# Refining a nanobody against a Rhodobacterales globin

The target, a globin from Rhodobacterales: MSITEHELRMVQACLDRLRDDFDTRSMYFYDALFTRAPHLKSMFRDDLAGQGMKFMSTLDTIVLKLDNEDALASRYKGLGDMHATIGVEAADFQPMEEALIDTMRDALGDDFTPELETAWRKAYAIVSENMIRRGGMTR

The starting nanobody (VHH): EVQLVESGGGLVQTGGSLRLSCTASGSSFSKRLFGWYRQVPGTQYELVAGILPAGIAFYEDSVKGRFTISRDNAKNTLYLQMNSLKPEDTGMYYCAGFEPGGSPKSWGQGTQVTVSS

Structure prediction before any mutation:
């Protein structure tokens, strides 16, 4: 499933709109994630102390070049290896996707249309598949 | 609606410590996300530390290892322990609570922290 140019622009515009609130949105993401997947709390605790408030800005940087996998290859490998080191498995990316969707729905309210949800799910699929493929995760 | 009152600010020397408190009333404190924000005059507010309902804490890079956020749900109180203070930490410190759905934050009036050389 590939993301269209229009869908990528929708995701980019969404991040533009939220940029002044990225640290707060990162907190919402992890709250939503740990509600959906409590087993991840202990795996992410040290990482959150180090990098947790940068989740949204990291995502923004990746989305800027999302249609060019090769431009992002070493970033995907680094992120994938980091998640494998803390014990995250490929299956854990499913609750992470849902937590991201929760975060965007909460932030945008009625502006979070079915079309924007589809675009975000496609963007996330590209990110997660690249992290899994290029990193050292099990399964 | 939650009302938030900050206290504990003051003048302190470089290397010193302060403990800020934020007392909340009229809300479901234990289920809310909270954060400490600061503003140096002429700048935007910056989230210094945040804490989830489950107690997991987040920190801005420049304060990691020096500041500790905590919450006491029985007292409806949020704390920020600030150690090894630097002049760059000078500013007005606010606690804020997050509403579900993300848009409006409840803010306190702020407490001034001044770190002298």
């Amino acid at each position: 499933m590939s993301i269209t140019e229009h869908e990528l622009r929708m995701v980019q515009a969404c991040l533009d709109r939220l940029r002044d609130d990225f640290d707060t949105r990162s907190m919402y993401f992890y709250d939503a994630l740990f509600t959906r997947a409590p087993h991840l709390k202990s795996m992410f605790r040290d990482d959150l102390a180090g990098q947790g408030m940068k989740f949204m800005s990291t995502l923004d940087t990746i989305v800027l070049k999302l249609d060019n996998e090769d431009a992002l290859a070493s970033r995907y490998k680094g992120l994938g290896d980091m998640h494998a080191t803390i014990g995250v498995e490929a299956a854990d990316f499913q609750p992470m996707e849902e937590a991201l969707i929760d975060t965007m729905r909460d932030a945008l309210g009625d502006d979070f249309t079915p079309e924007l949800e589809t675009a975000w799910r496609k963007a996330y699929a590209i990110v997660s598949e690249n992290m899994i493929r290029r990193g050292g995760m099990t399964r | 609606e939650v009302q938030l009152v900050e206290s504990g600010g003051g003048l302190v020397q470089t290397g010193g410590s302060l403990r800020l408190s934020c007392t909340a009333s009229g809300s479901s404190f234990s289920k809310r996300l909270f954060g400490w924000y600061r503003q140096v005059p002429g700048t935007q507010y910056e989230l210094v530390a945040g804490i989830l309902p489950a107690g997991i804490a987040f920190y801005e890079d420049s304060v990691k290892g020096r500041f500790t956020i905590s919450r006491d749900n029985a007292k409806n109180t949020l704390y920020l322990q600030m150690n090894s203070l630097k002049p760059e930490d000078t500013g007005m410190y606010y606690c804020a609570g997050f509403e579900p759905g993300g848009s409006p934050k409840s803010w306190g009036q702020g407490t001034q922290v001044t770190v002298s050389s």

Numbering runs sequentially along each chain, not by an antibody scheme, and mutations always refer to the nanobody. All structures were predicted, and every outcome came from comparing modelled interfaces, not from measurement.

The site was mostly helical. At the start, nanobody L33 in CDR1, L52, I56 and F58 in CDR2, and F98 in CDR3 covered a largely hydrophobic patch including target M27, Y30, F34, L48 and M53, with the acidic D31 among them. Nanobody D61 and K105 formed salt bridges with target K54 and D21, respectively. Each candidate was made from, and compared with, the best design so far, called the parent sequence.

## 1. G101W

G101W left predicted affinity essentially unchanged. Like the glycine, the bulky CDR3 tryptophan only grazed target D106. Neighbouring nanobody G102 gained a backbone hydrogen bond to that aspartate without evident benefit, and the mutation was not kept.

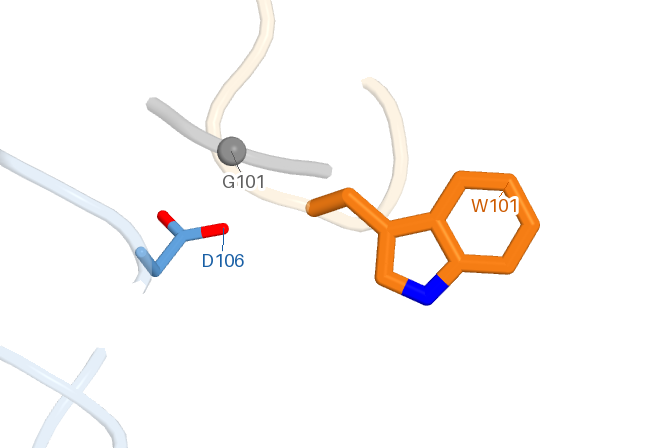
G101W is shown with the old residue in gray, the new one in orange and target D106 in blue. Dashes in these pictures mark polar contacts in a single prediction; the text counts only contacts that most of the models share.

## 2. L33F

The L33F candidate outperformed the parent sequence in silico. Leucine had rested against target M27 and D31, and phenylalanine also reached Y28, suggesting that a broad aromatic ring fitted this surface better. Nanobody P100 also met target Y28, framework Y37 moved its hydrogen bond from target T24 to D23, and nanobody K64 lost its bond to the backbone of target G50. L33F was carried forward.

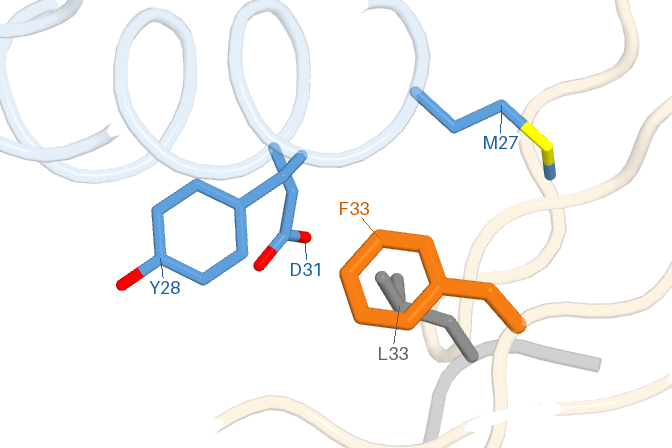
L33F is shown with target M27, Y28 and D31.

## 3. F33L, I51K and Y59W

Combining F33L, I51K and Y59W sharply reduced predicted binding, and the set was discarded. The nanobody could not be placed reliably, so its new contacts were unknown. The reversion removed the favoured ring, while lysine may have disturbed CDR2 by putting charge at a position that usually faces the nanobody's core. No single cause was isolated.

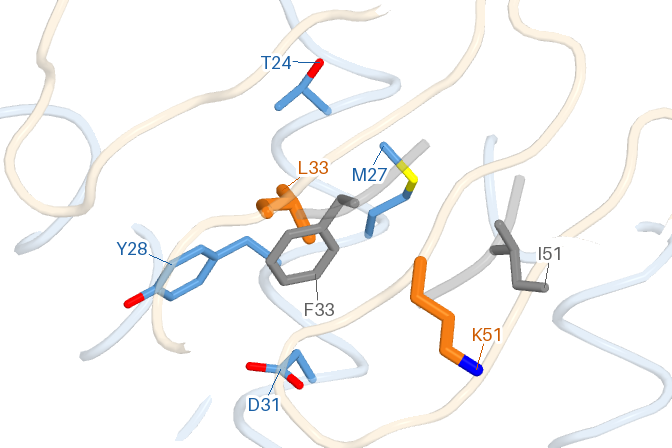
F33L and I51K appear with target T24, M27, Y28 and D31.

## 4. Y59Q

With Y59Q, predicted binding stayed about level. Tyrosine had brushed target D47 and G50, and glutamine made similarly faint contact with target L48, A49, G50 and M53. The position appeared peripheral, and the tyrosine stayed.

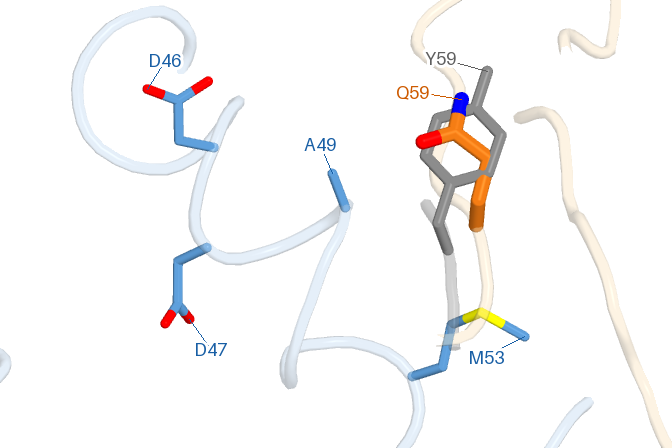
Y59Q is drawn with target D46, D47, A49 and M53.

## 5. I56V, A57L and F58V

The candidate carrying I56V, A57L and F58V underperformed in silico and was dropped. Nanobody V56 still met target F34 and K41, and L57 only skimmed target R45. At position 58, valine kept target M53 and picked up L48 but lost Y30 and G52. Losing the ring's reach was a plausible cause, although F58V was never tested alone.

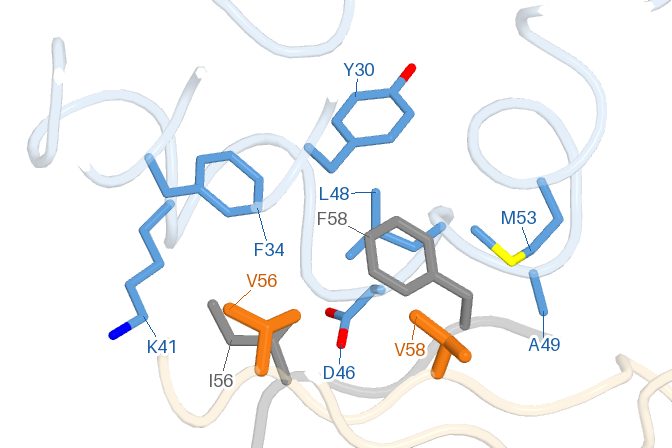
F58V and I56V appear with target residues including Y30, F34, K41, L48 and M53.

## 6. F98H

Predicted affinity was lower with F98H. Phenylalanine had lain against target T24 and M27, whereas histidine retained only T24. A smaller, more polar ring probably made a poorer packing partner here, and the parent sequence kept F98.

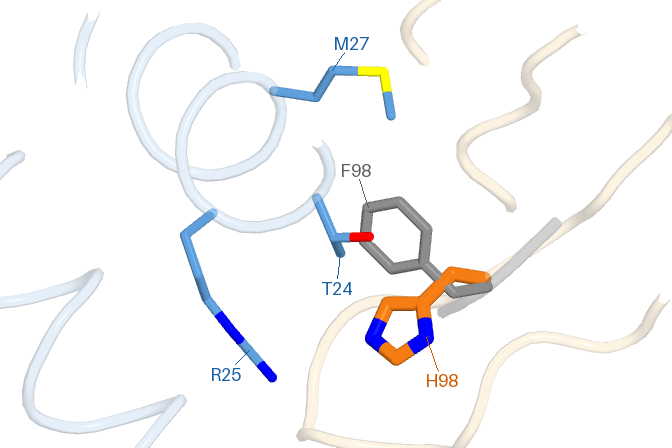
F98H is shown with target T24, R25 and M27.

## 7. L52T

L52T improved predicted binding and entered the parent sequence. Leucine had spanned target M27, Y30, D31 and F34. Threonine concentrated on D31, sitting against it and forming a hydrogen bond, while nanobody F58 gained contact with target M27. A small hydroxyl-bearing side chain apparently suited the carboxylate better than a hydrocarbon did, even though it touched less of the target.

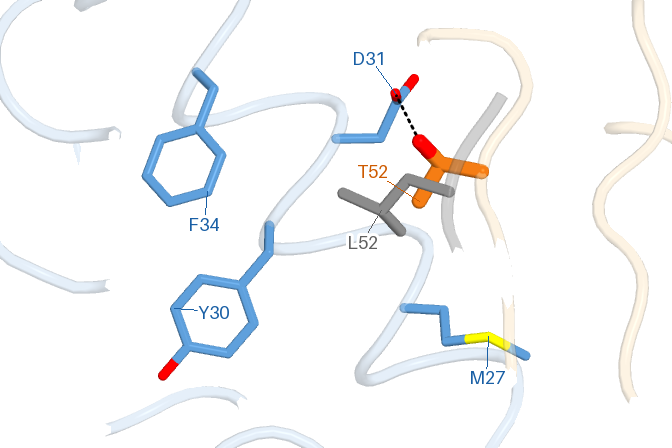
L52T is drawn with target M27, Y30, D31 and F34.

## 8. T52H, F98R and P100D

Together, T52H, F98R and P100D made predicted affinity far lower, and none was retained. No dependable binding geometry emerged. In the parent sequence, these positions had supplied the hydrogen bond to target D31 and packing against target T24 and Y28. Extra bulk at 52 and charges at the packing positions could each have contributed.

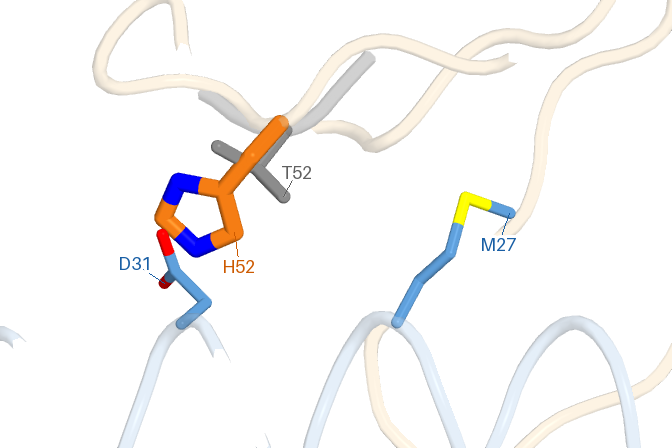
T52H, overlaid on the pose of the parent sequence, is shown with target M27 and D31.

## 9. F34N, I56E and K105R

The F34N, I56E and K105R candidate underperformed badly in silico and was set aside, with no trustworthy model of its complex. Glutamate put a charge where isoleucine had met target F34, and arginine replaced the lysine bridging target D21 and D23, preserving charge but altering shape. The nanobody's own F34 had hardly contacted the target, so any harm from replacing it may have involved the fold.

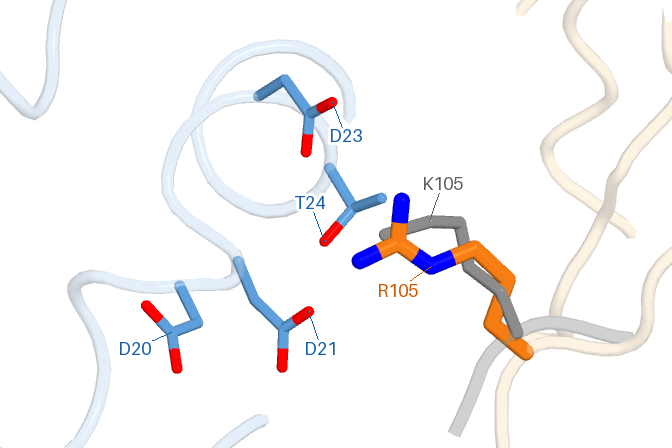
K105R, overlaid on the pose of the parent sequence, appears with target D20, D21, D23 and T24.

## 10. R32Y, A54L and I56L

Predicted affinity was higher with R32Y, A54L and I56L, and all were carried forward. Position 32 made no persistent contact before or after. Where alanine had just reached target D31, L54 lay against target D31 and F34 and formed a backbone hydrogen bond to D31. Nanobody L56 kept target F34 and added Y30 and K41. Fuller hydrophobic coverage by CDR2 was a likely explanation, but the credit could not be divided.

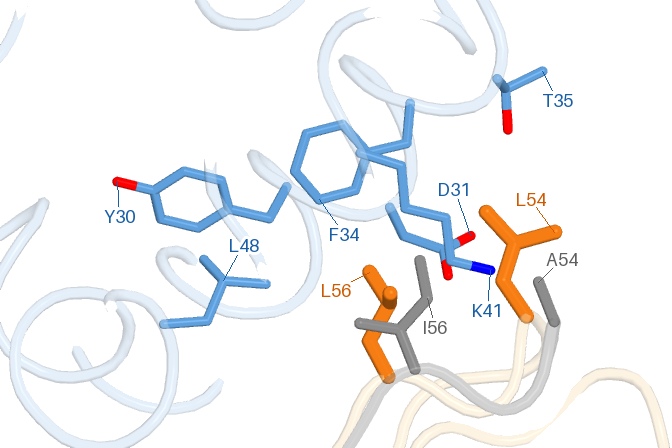
I56L and A54L are shown with target Y30, D31, F34, T35, K41 and L48.

## 11. G102S

G102S made no appreciable difference to predicted binding. A glancing contact with target D106 gave way to an equally light one with target R25. The added hydroxyl found no steady partner, and glycine remained.

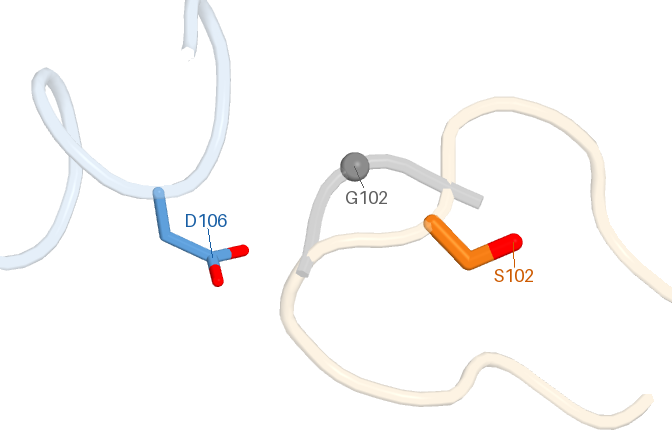
G102S is drawn with target D106.

## 12. F98Q, G102R and K105N

Predicted binding was greatly reduced by F98Q, G102R and K105N, so the parent sequence stood. Phenylalanine's packing against target T24 and R25 dwindled to a faint touch on T24, and the new arginine only grazed those residues. Neutral N105 lost the lysine's salt bridges to target D21 and D23 and its hydrogen bond to T24. Hydrogen bonds from nanobody Y37 and L54 also disappeared. Removing both packing and charge pairing from CDR3 probably explained the fall.

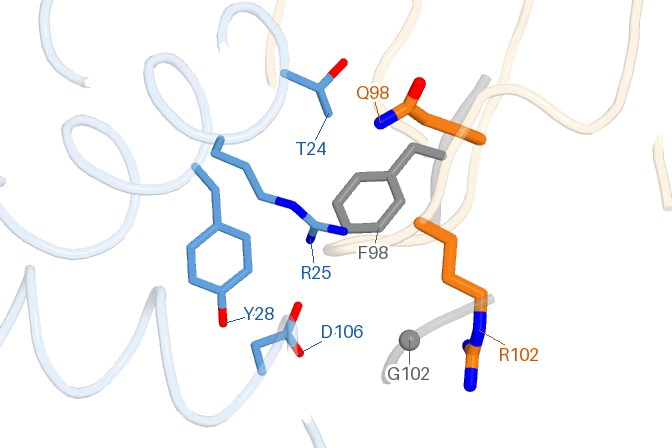
F98Q and G102R appear with target T24, R25, Y28 and D106.

## 13. F34L, G50Y and G101A

With F34L, G50Y and G101A, predicted affinity was much lower, and the candidate was rejected. Nanobody L34 made no lasting contact, and A101 preserved the backbone hydrogen bond to target D106. Y50 gained a hydrogen bond to target T24 and pressed against M27, but nanobody T52 lost its contact with that methionine and D61 lost its salt bridge to target K54. The large tyrosine may have made its contacts by displacing others.

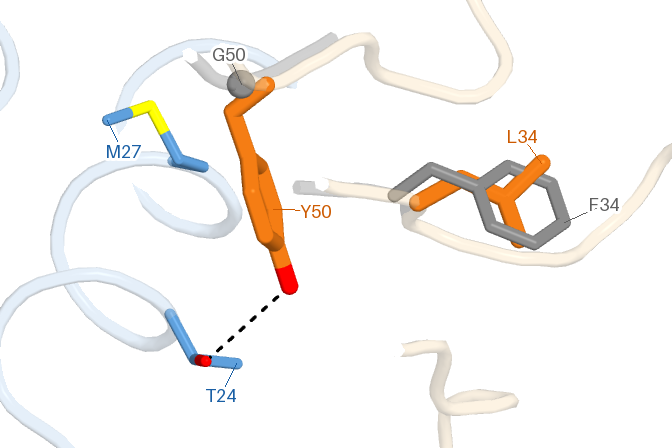
G50Y and F34L are shown with target T24 and M27.

## 14. A57I, E99L and P104R

The combination of A57I, E99L and P104R outperformed the parent sequence in silico and replaced it. None of these positions touched the target consistently, before or after mutation, so the contacts did not explain the gain.

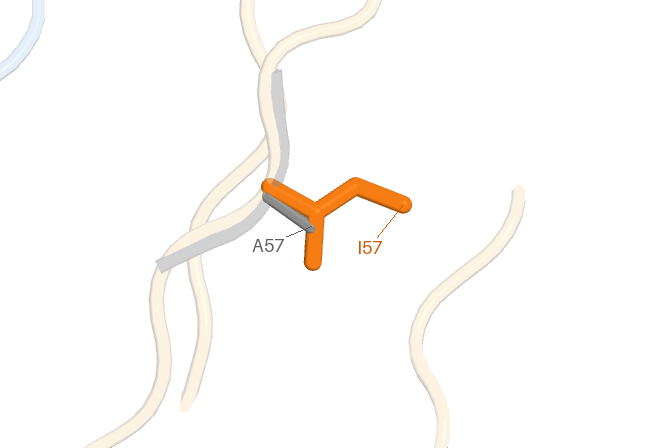
A57I is shown with no target residue close enough to be drawn.

## 15. F33M

F33M lowered predicted affinity and was not adopted. Methionine kept target M27 and Y28 but exchanged D31 for T24. Since phenylalanine had also surpassed leucine, a flat aromatic ring seemed to matter beyond hydrophobicity alone.

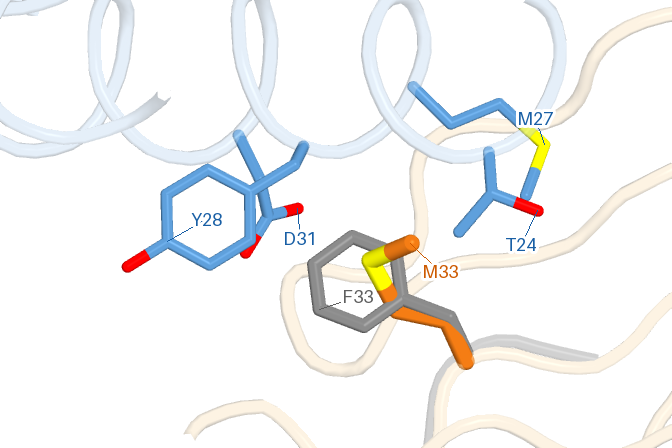
F33M is drawn with target T24, M27, Y28 and D31.

## 16. L56H

The L56H candidate underperformed in silico, so leucine stayed. Histidine retained target D31, F34 and K41 but lost Y30. Nearby, nanobody L54 lost its backbone hydrogen bond to target D31 and its contact with target F34, while nanobody F98 lost target R25. The polar ring probably fitted this aromatic patch less well and unsettled the loop.

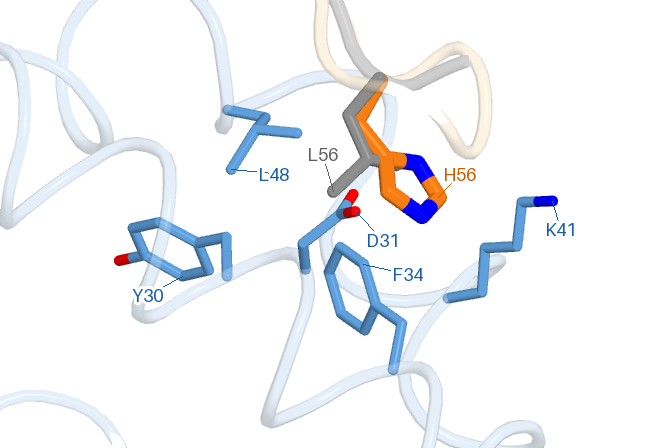
L56H appears with target Y30, D31, F34, K41 and L48.

## The final design and what the target favours

Candidate 14 was the best overall, carrying R32Y, L33F, L52T, A54L, I56L, A57I, E99L and P104R. It far outperformed the starting nanobody in silico, and its interface was predicted with confidence.

Final sequence: EVQLVESGGGLVQTGGSLRLSCTASGSSFSKYFFGWYRQVPGTQYELVAGITPLGLIFYEDSVKGRFTISRDNAKNTLYLQMNSLKPEDTGMYYCAGFLPGGSRKSWGQGTQVTVSS

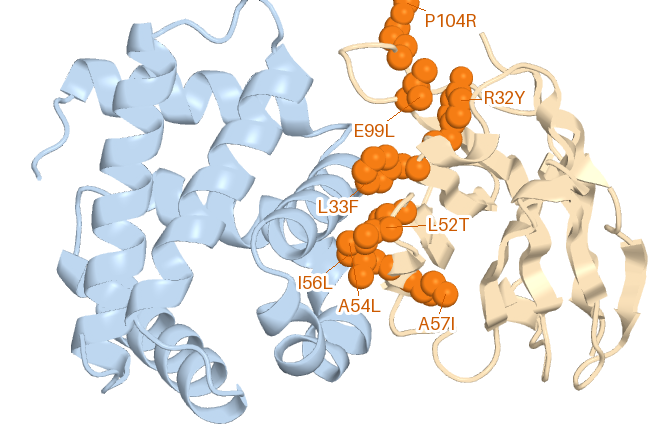
The final complex shows the target in pale blue, the nanobody in pale orange and the side chains that differ from the start as orange spheres.

The predictions favoured hydrophobic coverage of the helical patch: an aromatic ring at nanobody position 33 against target M27, Y28 and D31, and phenylalanine at 98 beside target T24 and R25. Leucine at 56 suited target Y30 and F34. Grouped mutations gave less direct support for leucine at 54 and for phenylalanine at 58, which joined framework L47 against target M27 and M53.

For the target's charged residues, the favoured design supplied polar partners. Threonine at 52 hydrogen-bonded to target D31, framework Y37 to target D23, and the backbone of position 101 to target D106. Nanobody K105 paired with target D21 and D23, and nanobody D61 with target K54. Of these, only T52 had its benefit isolated.

The predictions argued against non-aromatic replacements at 33 and polar ones at 56 or 98. More tentatively, because the mutations came in groups, they disfavoured bulk at 50 or 52, charge at 51 or 100, a small side chain at 58, and replacing the nanobody's F34 or K105.